Q: An exposed tryptophan sits in a loop just ahead of the first cysteine of this target, a putative glutaredoxin-like GlrX family protein from Actinomycetes.

The target sequence is: MPNSAQPDVLVYTTAWCPYCWRLKRQLRGAGVVFTEIDVESDTAAAAYVLSVADGNRTVPTVRIGERVLVAPDFQQVLVALSEATGHAV

The starting minibinder is: PNITEEKLVRMLSTFLEIVEDDIDAADDALEFAEETKKENPDYKELIEAFEKAVKAIMKKKKD

Predicted complex (target, then binder):
């Protein structure tokens, strides 16, 4: 029954990022549960983003289970969630 | 969160560019402005100027 639960969704952000602010609002509006990680205050998170974004601290970066999306728009996140769960919720 | 005026101006300018490109962002921009005024009352006039700019874009798109 692993597919009956939502995968972990991590959103890597900074505090003063309009694209991050908008994506978070869109995800909340769709009822998506996610964890926000501030890469300016979390050095391990910053190192992770650098490793997946070709040496850049690119935000927003979204991790869904084992999949990572660098600078996705809302539609791309929804598609990735659908693929991870097998069904849209 | 603490913001400097310089960072706020840059963030507001970027938000305006997003709204110009995608009018669906306008409601997000106005909500951001309302929350930011509550947390940063010293910047009220700057943020209200931003709100007027967003609303002007919304009015232009209605035509």
């Amino acid at each position: 029954m692993p597919n009956s639960a939502q995968p972990d969704v991590l959103v890597y952000t900074t505090a003063w990022c309009p694209y991050c602010w908008r994506l978070k609002r869109q995800l909340r509006g769709a009822g998506v549960v996610f964890t926000e990680i501030d890469v300016e205050s979390d050095t391990a998170a910053a190192a992770y983003v650098l490793s997946v974004a070709d040496g850049n601290r690119t935000v927003p970066t979204v991790r869904i289970g084992e999949r990572v999306l660098v600078a996705p728009d809302f539609q791309q996140v929804l598609v990735a969630l659908s693929e991870a769960t097998g069904h849209a919720v | 969160p603490n913001i400097t005026e310089e960072k706020l101006v840059r963030m507001l300018s970027t938000f305006l560019e997003i709204v110009e490109d995608d009018i669906d962002a306008a409601d997000d921009a106005l909500e951001f402005a309302e929350e930011t005024k509550k947390e940063n009352p010293d910047y009220k006039e700057l943020i209200e100027a931003f709100e007027k700019a967003v609303k002007a874009i919304m009015k232009k798109k209605k035509d």

How do they meet?

A: All structures and binding effects here are computed, not measured. That tryptophan, target W16, touches binder P1, I3 and M11. The binder's first helix covers target P18 and its neighbors, its second lies against target W21, and its D22, D28 and E31 form salt bridges to the target's arginine pair, R22 and R25. Each round applies swaps to the baseline, the best binder so far.

Q: What does E35Q do in the second helix?

A: Predicted affinity is essentially unchanged, so the baseline stays. Glutamate and glutamine both only graze target W21, suggesting that this charge matters little.

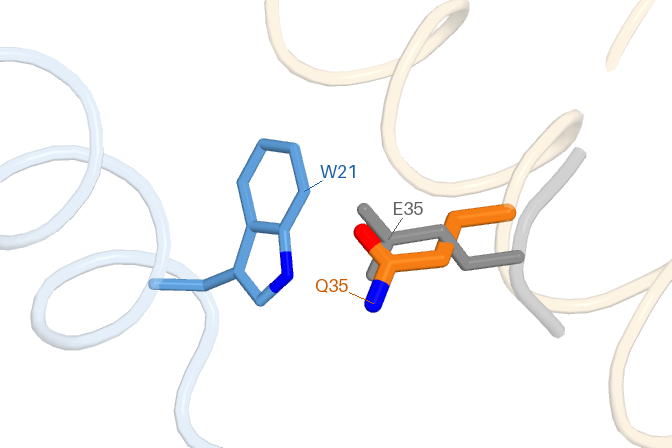
E35Q beside target W21, with the old side chain gray, the new one orange and the target blue. Only one of the repeated predictions is pictured each time, with dashes for its possible hydrogen bonds; a bond that most other predictions lack is treated as absent in the text.

Q: And P1S with F15W?

A: This is expected to be a stronger binder and becomes the baseline. S1 still touches target W16, and W15 keeps the phenylalanine's contacts with target P18 and W21. Binder K7 now reaches target W16, and binder T14 target Y19. The larger ring may fill the interface better, though neither swap is tested alone.

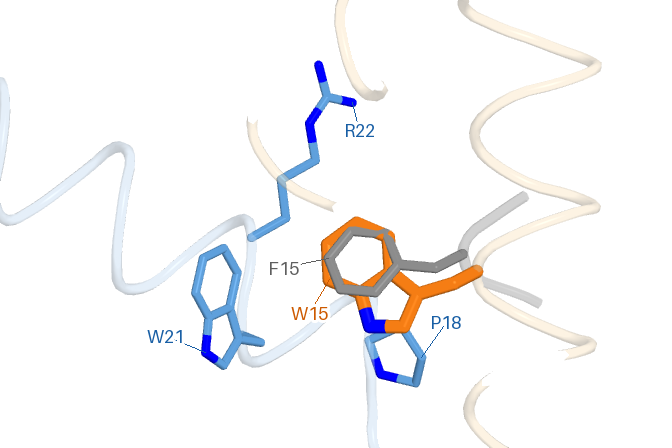
F15W with target P18, W21 and R22.

Q: What about T14Y, A25Y and F32M?

A: Predicted affinity decreases, and the swaps are dropped. Y25 adds target P18, M32 keeps target W21, and binder D24 gains a backbone hydrogen bond with target R22. However, binder positions 14 and 18 both lose target Y19, which may outweigh those gains.

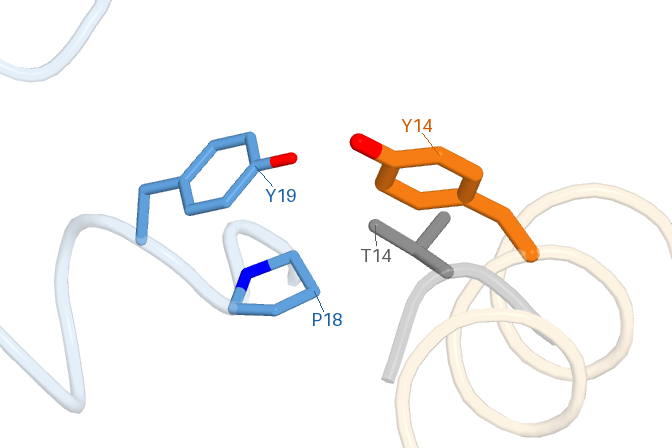
T14Y beside target P18 and Y19.

Q: How do W15Q and I18M fare in the first helix?

A: The design is predicted to bind far more weakly, with no reliable placement on the target. In the baseline, both positions cover target P18, with W15 also against target W21 and I18 against Y19. Polar glutamine probably replaces that broad ring poorly, though methionine may contribute.

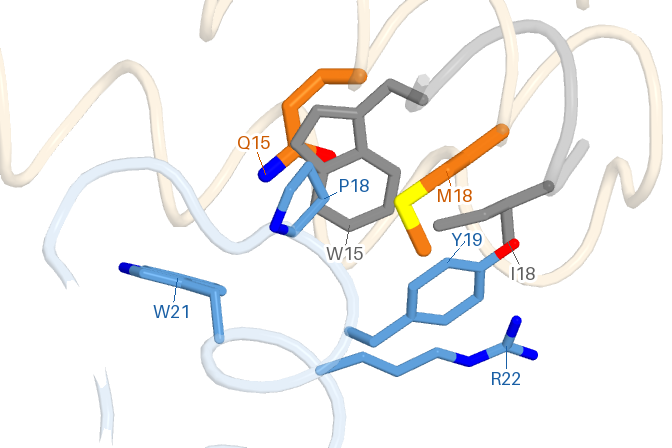
I18M and W15Q with target P18, Y19, W21 and R22.

Q: What follows from N2K, K7Q and K62L?

A: Predicted affinity holds about level, and the baseline stands. Binder positions 2 and 62 have no lasting contact before or after, while Q7 only brushes target W16, where lysine rests more fully.

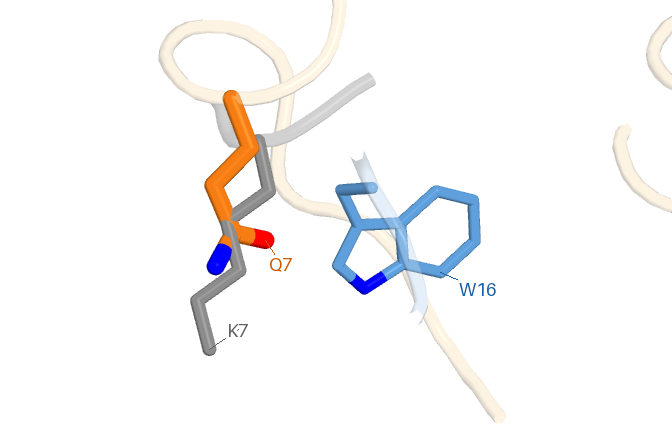
K7Q beside target W16.

Q: And S1T, N2H and K7H?

A: This variant is expected to bind about as well, and is not kept. T1 and H7 both loosen contact with target W16, and H2 stays off the interface, so that edge seems tolerant.

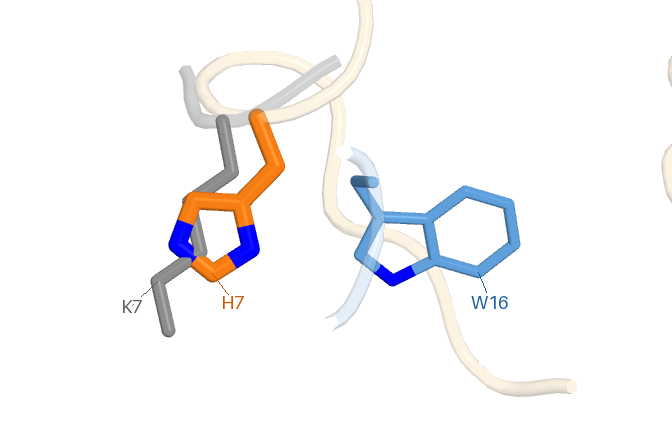
K7H next to target W16.

Q: What happens with N2Q and I18K?

A: Predicted affinity decreases sharply, and the model cannot settle on a complex. Binder position 2 has tolerated other swaps, so I18K is the likelier cause: it puts a charge where isoleucine covers the rings of target P18 and Y19.

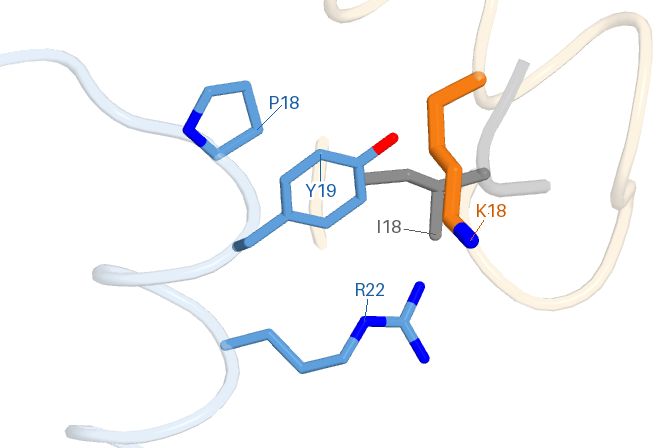
I18K among target P18, Y19 and R22.

Q: How about S1M with D22W?

A: A much weaker binder is expected, with no dependable docking. D22, in the loop between the first two helices, normally pairs with target R22. Tryptophan removes that charge and adds bulk, which probably matters more than replacing S1 beside target W16.

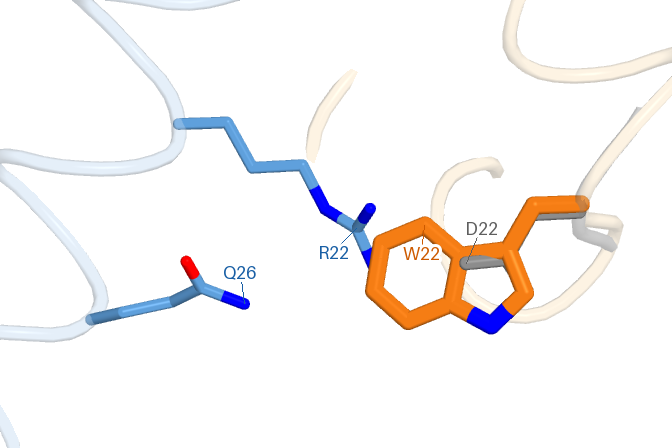
D22W laid onto the earlier pose, with target R22 and Q26.

Q: What do N2I and M11W give?

A: The design is predicted to bind more weakly. W11 keeps methionine's contacts with target W16 and P18 and adds C17, while I2 skims W16. Binder K7 loses W16, so the bulky ring may disturb its neighbor along the helix.

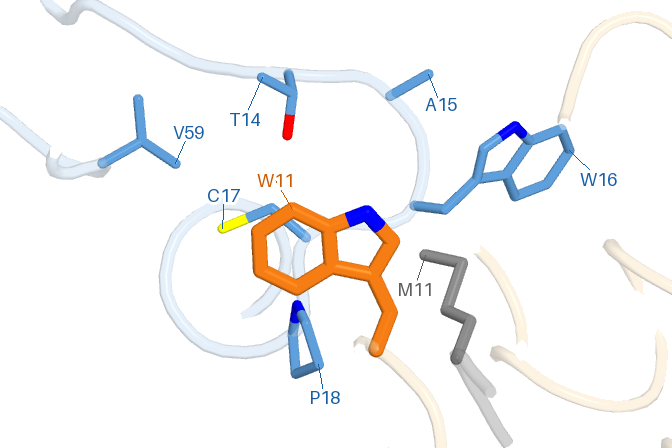
M11W with the target's T14, A15, W16, C17, P18 and V59.

Q: And W15F, F32M and D42E?

A: Predicted affinity decreases. F15 still meets target P18 and W21 with a smaller ring, M32 loses W21, and binder position 42 remains out of contact. Less aromatic surface around W21 is a plausible cause.

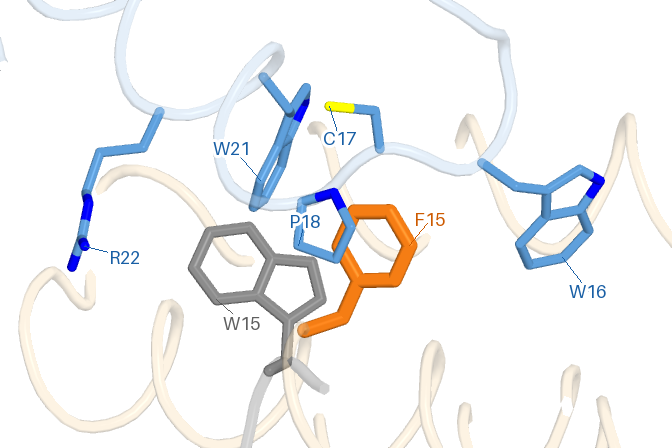
W15F with target W16, C17, P18, W21 and R22.

Q: What about R10Y and F32H?

A: The pair is predicted to bind more tightly, joining P1S and F15W in the baseline. Y10 lies against target W16, whereas arginine has no stable partner. H32 keeps target W21, adds W16 and hydrogen bonds to the backbone of target A15, which phenylalanine's ring cannot do. Binder K7 also gains a salt bridge to target E40, and W15 reaches target R22. Either swap, or both, could be responsible.

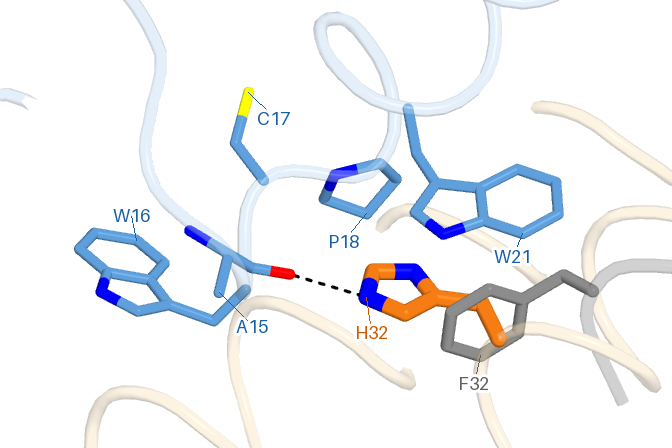
F32H with target A15, W16, C17, P18 and W21.

Q: How does the round with I18L, D22N and D24I go?

A: Predicted affinity decreases greatly, leaving no trustworthy arrangement. Asparagine cannot keep D22's salt bridge to target R22, and leucine branches differently where I18 meets target P18, Y19 and R22. D24 has no regular contact, but replacing it removes another acid from a binder facing arginines.

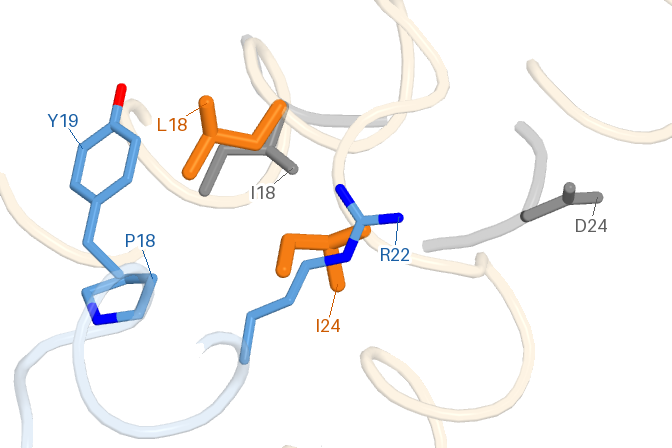
I18L and D24I laid onto the earlier pose, with target P18, Y19 and R22.

Q: What does D28Q do alone?

A: It is expected to make a far weaker binder, whose position becomes uncertain. From the second helix, D28 touches target W21 and forms a salt bridge with target R25. Glutamine is neutral and longer, so this spot appears to need the charge, the short reach or both.

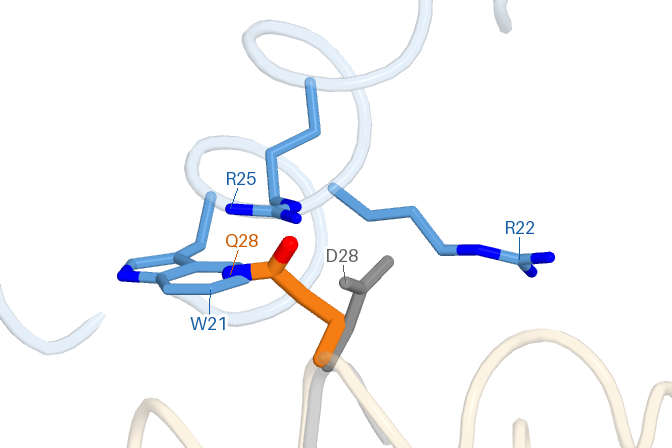
D28Q laid onto the earlier pose, with target W21, R22 and R25.

Q: And M11T with W15F?

A: This design is predicted to bind much more weakly, and no convincing complex emerges. M11 spans target W16 and P18, while W15 spans target P18, W21 and R22. Shrinking both probably leaves the central proline poorly covered.

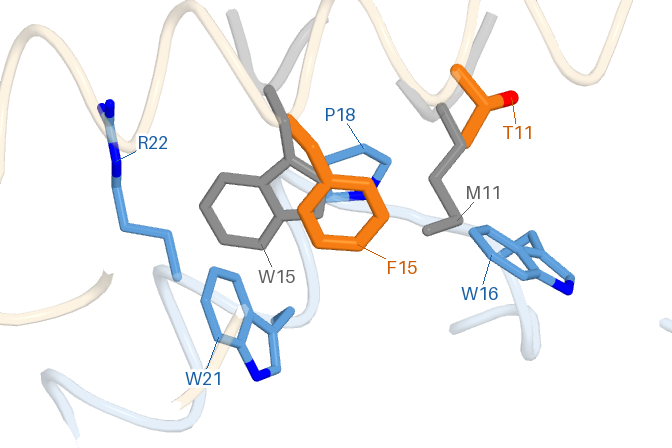
W15F and M11T with target W16, P18, W21 and R22.

Q: What comes of Y10W and E31D?

A: Predicted affinity decreases steeply, and the binder shifts. Position 10 moves from target W16 to Y19, while D31 loses glutamate's contacts with target W21 and R25. Binder D22 and D24 pick up R25 and I18 gains W21, but K7 loses target W16 and E40, and M11 loses P18. Either the larger ring or the shorter acid could start this rearrangement.

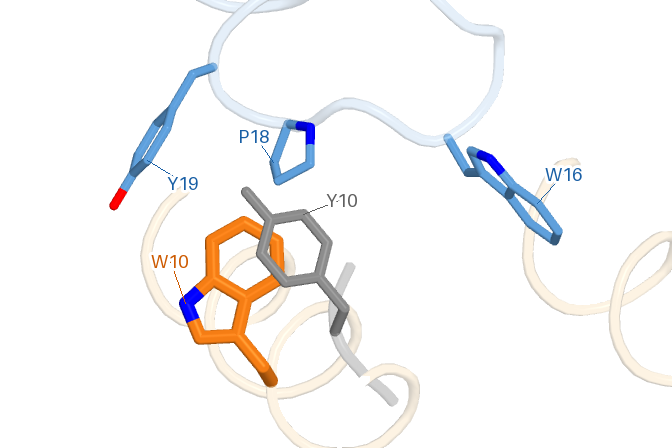
Y10W with target W16, P18 and Y19.

Q: How about I3M, T14I and I18N?

A: The result is expected to be a much weaker binder. M3 leaves target W16, I14 trades target Y19 for W16, and N18 retains only target P18. Binder W15 gains target W16 and C17, including a hydrogen bond to W16's backbone, but loses R22, while K7 and M11 also shed contacts. Uncovering Y19 may be part of the cost.

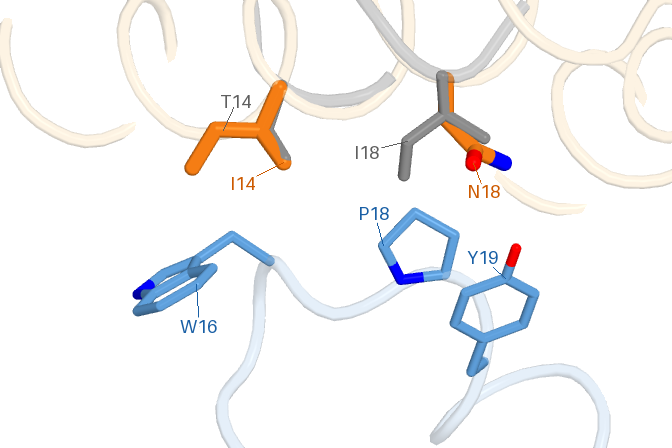
I18N and T14I with target W16, P18 and Y19, the old binder laid onto the new pose.

Q: What does K7Q do by itself on this baseline?

A: Predicted affinity increases, and the swap is kept. Glutamine stays against target W16 and replaces the salt bridge to target E40 with a hydrogen bond. A neutral amide may be easier to shield from water here. The earlier round containing K7Q shows no gain, but it has other swaps and lacks Y10 and H32, so the benefit seems to depend on context.

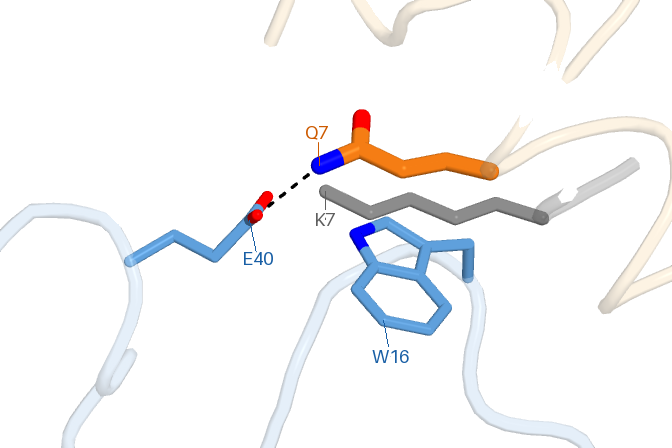
K7Q with target W16 and E40.

Q: And D21A, E31D and E35V?

A: The design is predicted to bind more tightly and becomes the baseline. D31 keeps the salt bridge to target R25 and now hydrogen bonds to target W21. V35 offers W21 a nonpolar surface in place of glutamate, while binder A21, like the aspartate before it, stays clear. Binder D28 settles against R25, and W15 loses target R22. No swap is isolated, but E31D is evidently tolerable, which points toward Y10W in the earlier shift.

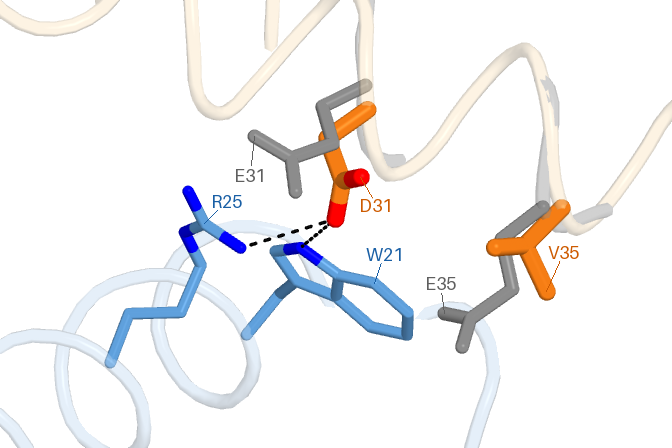
E31D and E35V with target W21 and R25.

Q: Which design comes out best overall?

A: The one carrying P1S, K7Q, R10Y, F15W, D21A, E31D, F32H and E35V. It is expected to be a far stronger binder than the start, with a confidently modelled interface.

Its sequence is: SNITEEQLVYMLSTWLEIVEADIDAADDALDHAEVTKKENPDYKELIEAFEKAVKAIMKKKKD

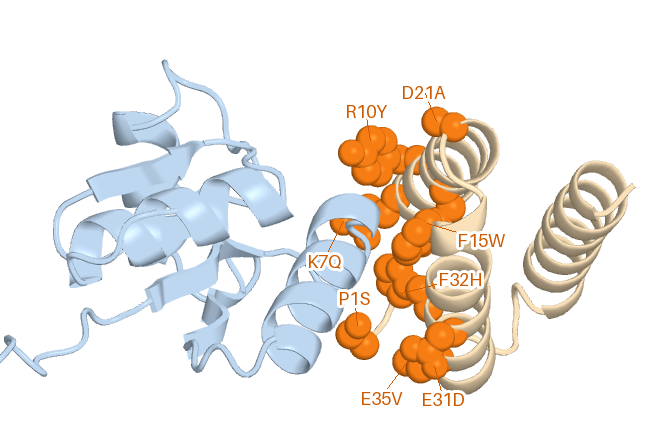
The final complex, with the target pale blue, the binder pale orange and side chains that differ from the start as orange spheres.

Q: So what does this target want from a binder?

A: The predictions favor a nonpolar center over target P18, made from binder M11, W15 and I18, with binder T14 helping I18 cover target Y19. Around target W16 they favor binder I3, a tyrosine at 10 and a glutamine at 7 that reaches target E40. A histidine at 32 touches both target tryptophans and bonds to the target backbone, while V35 flanks target W21. Short acids at binder positions 22, 28 and 31 meet target R22 and R25, with the clearest evidence for D28.

They disfavor designs that neutralize D22 or D28, replace I18 or shrink W15, and those with tryptophan at 10 or 11. Most of those swaps come in groups, so their individual costs remain inferences.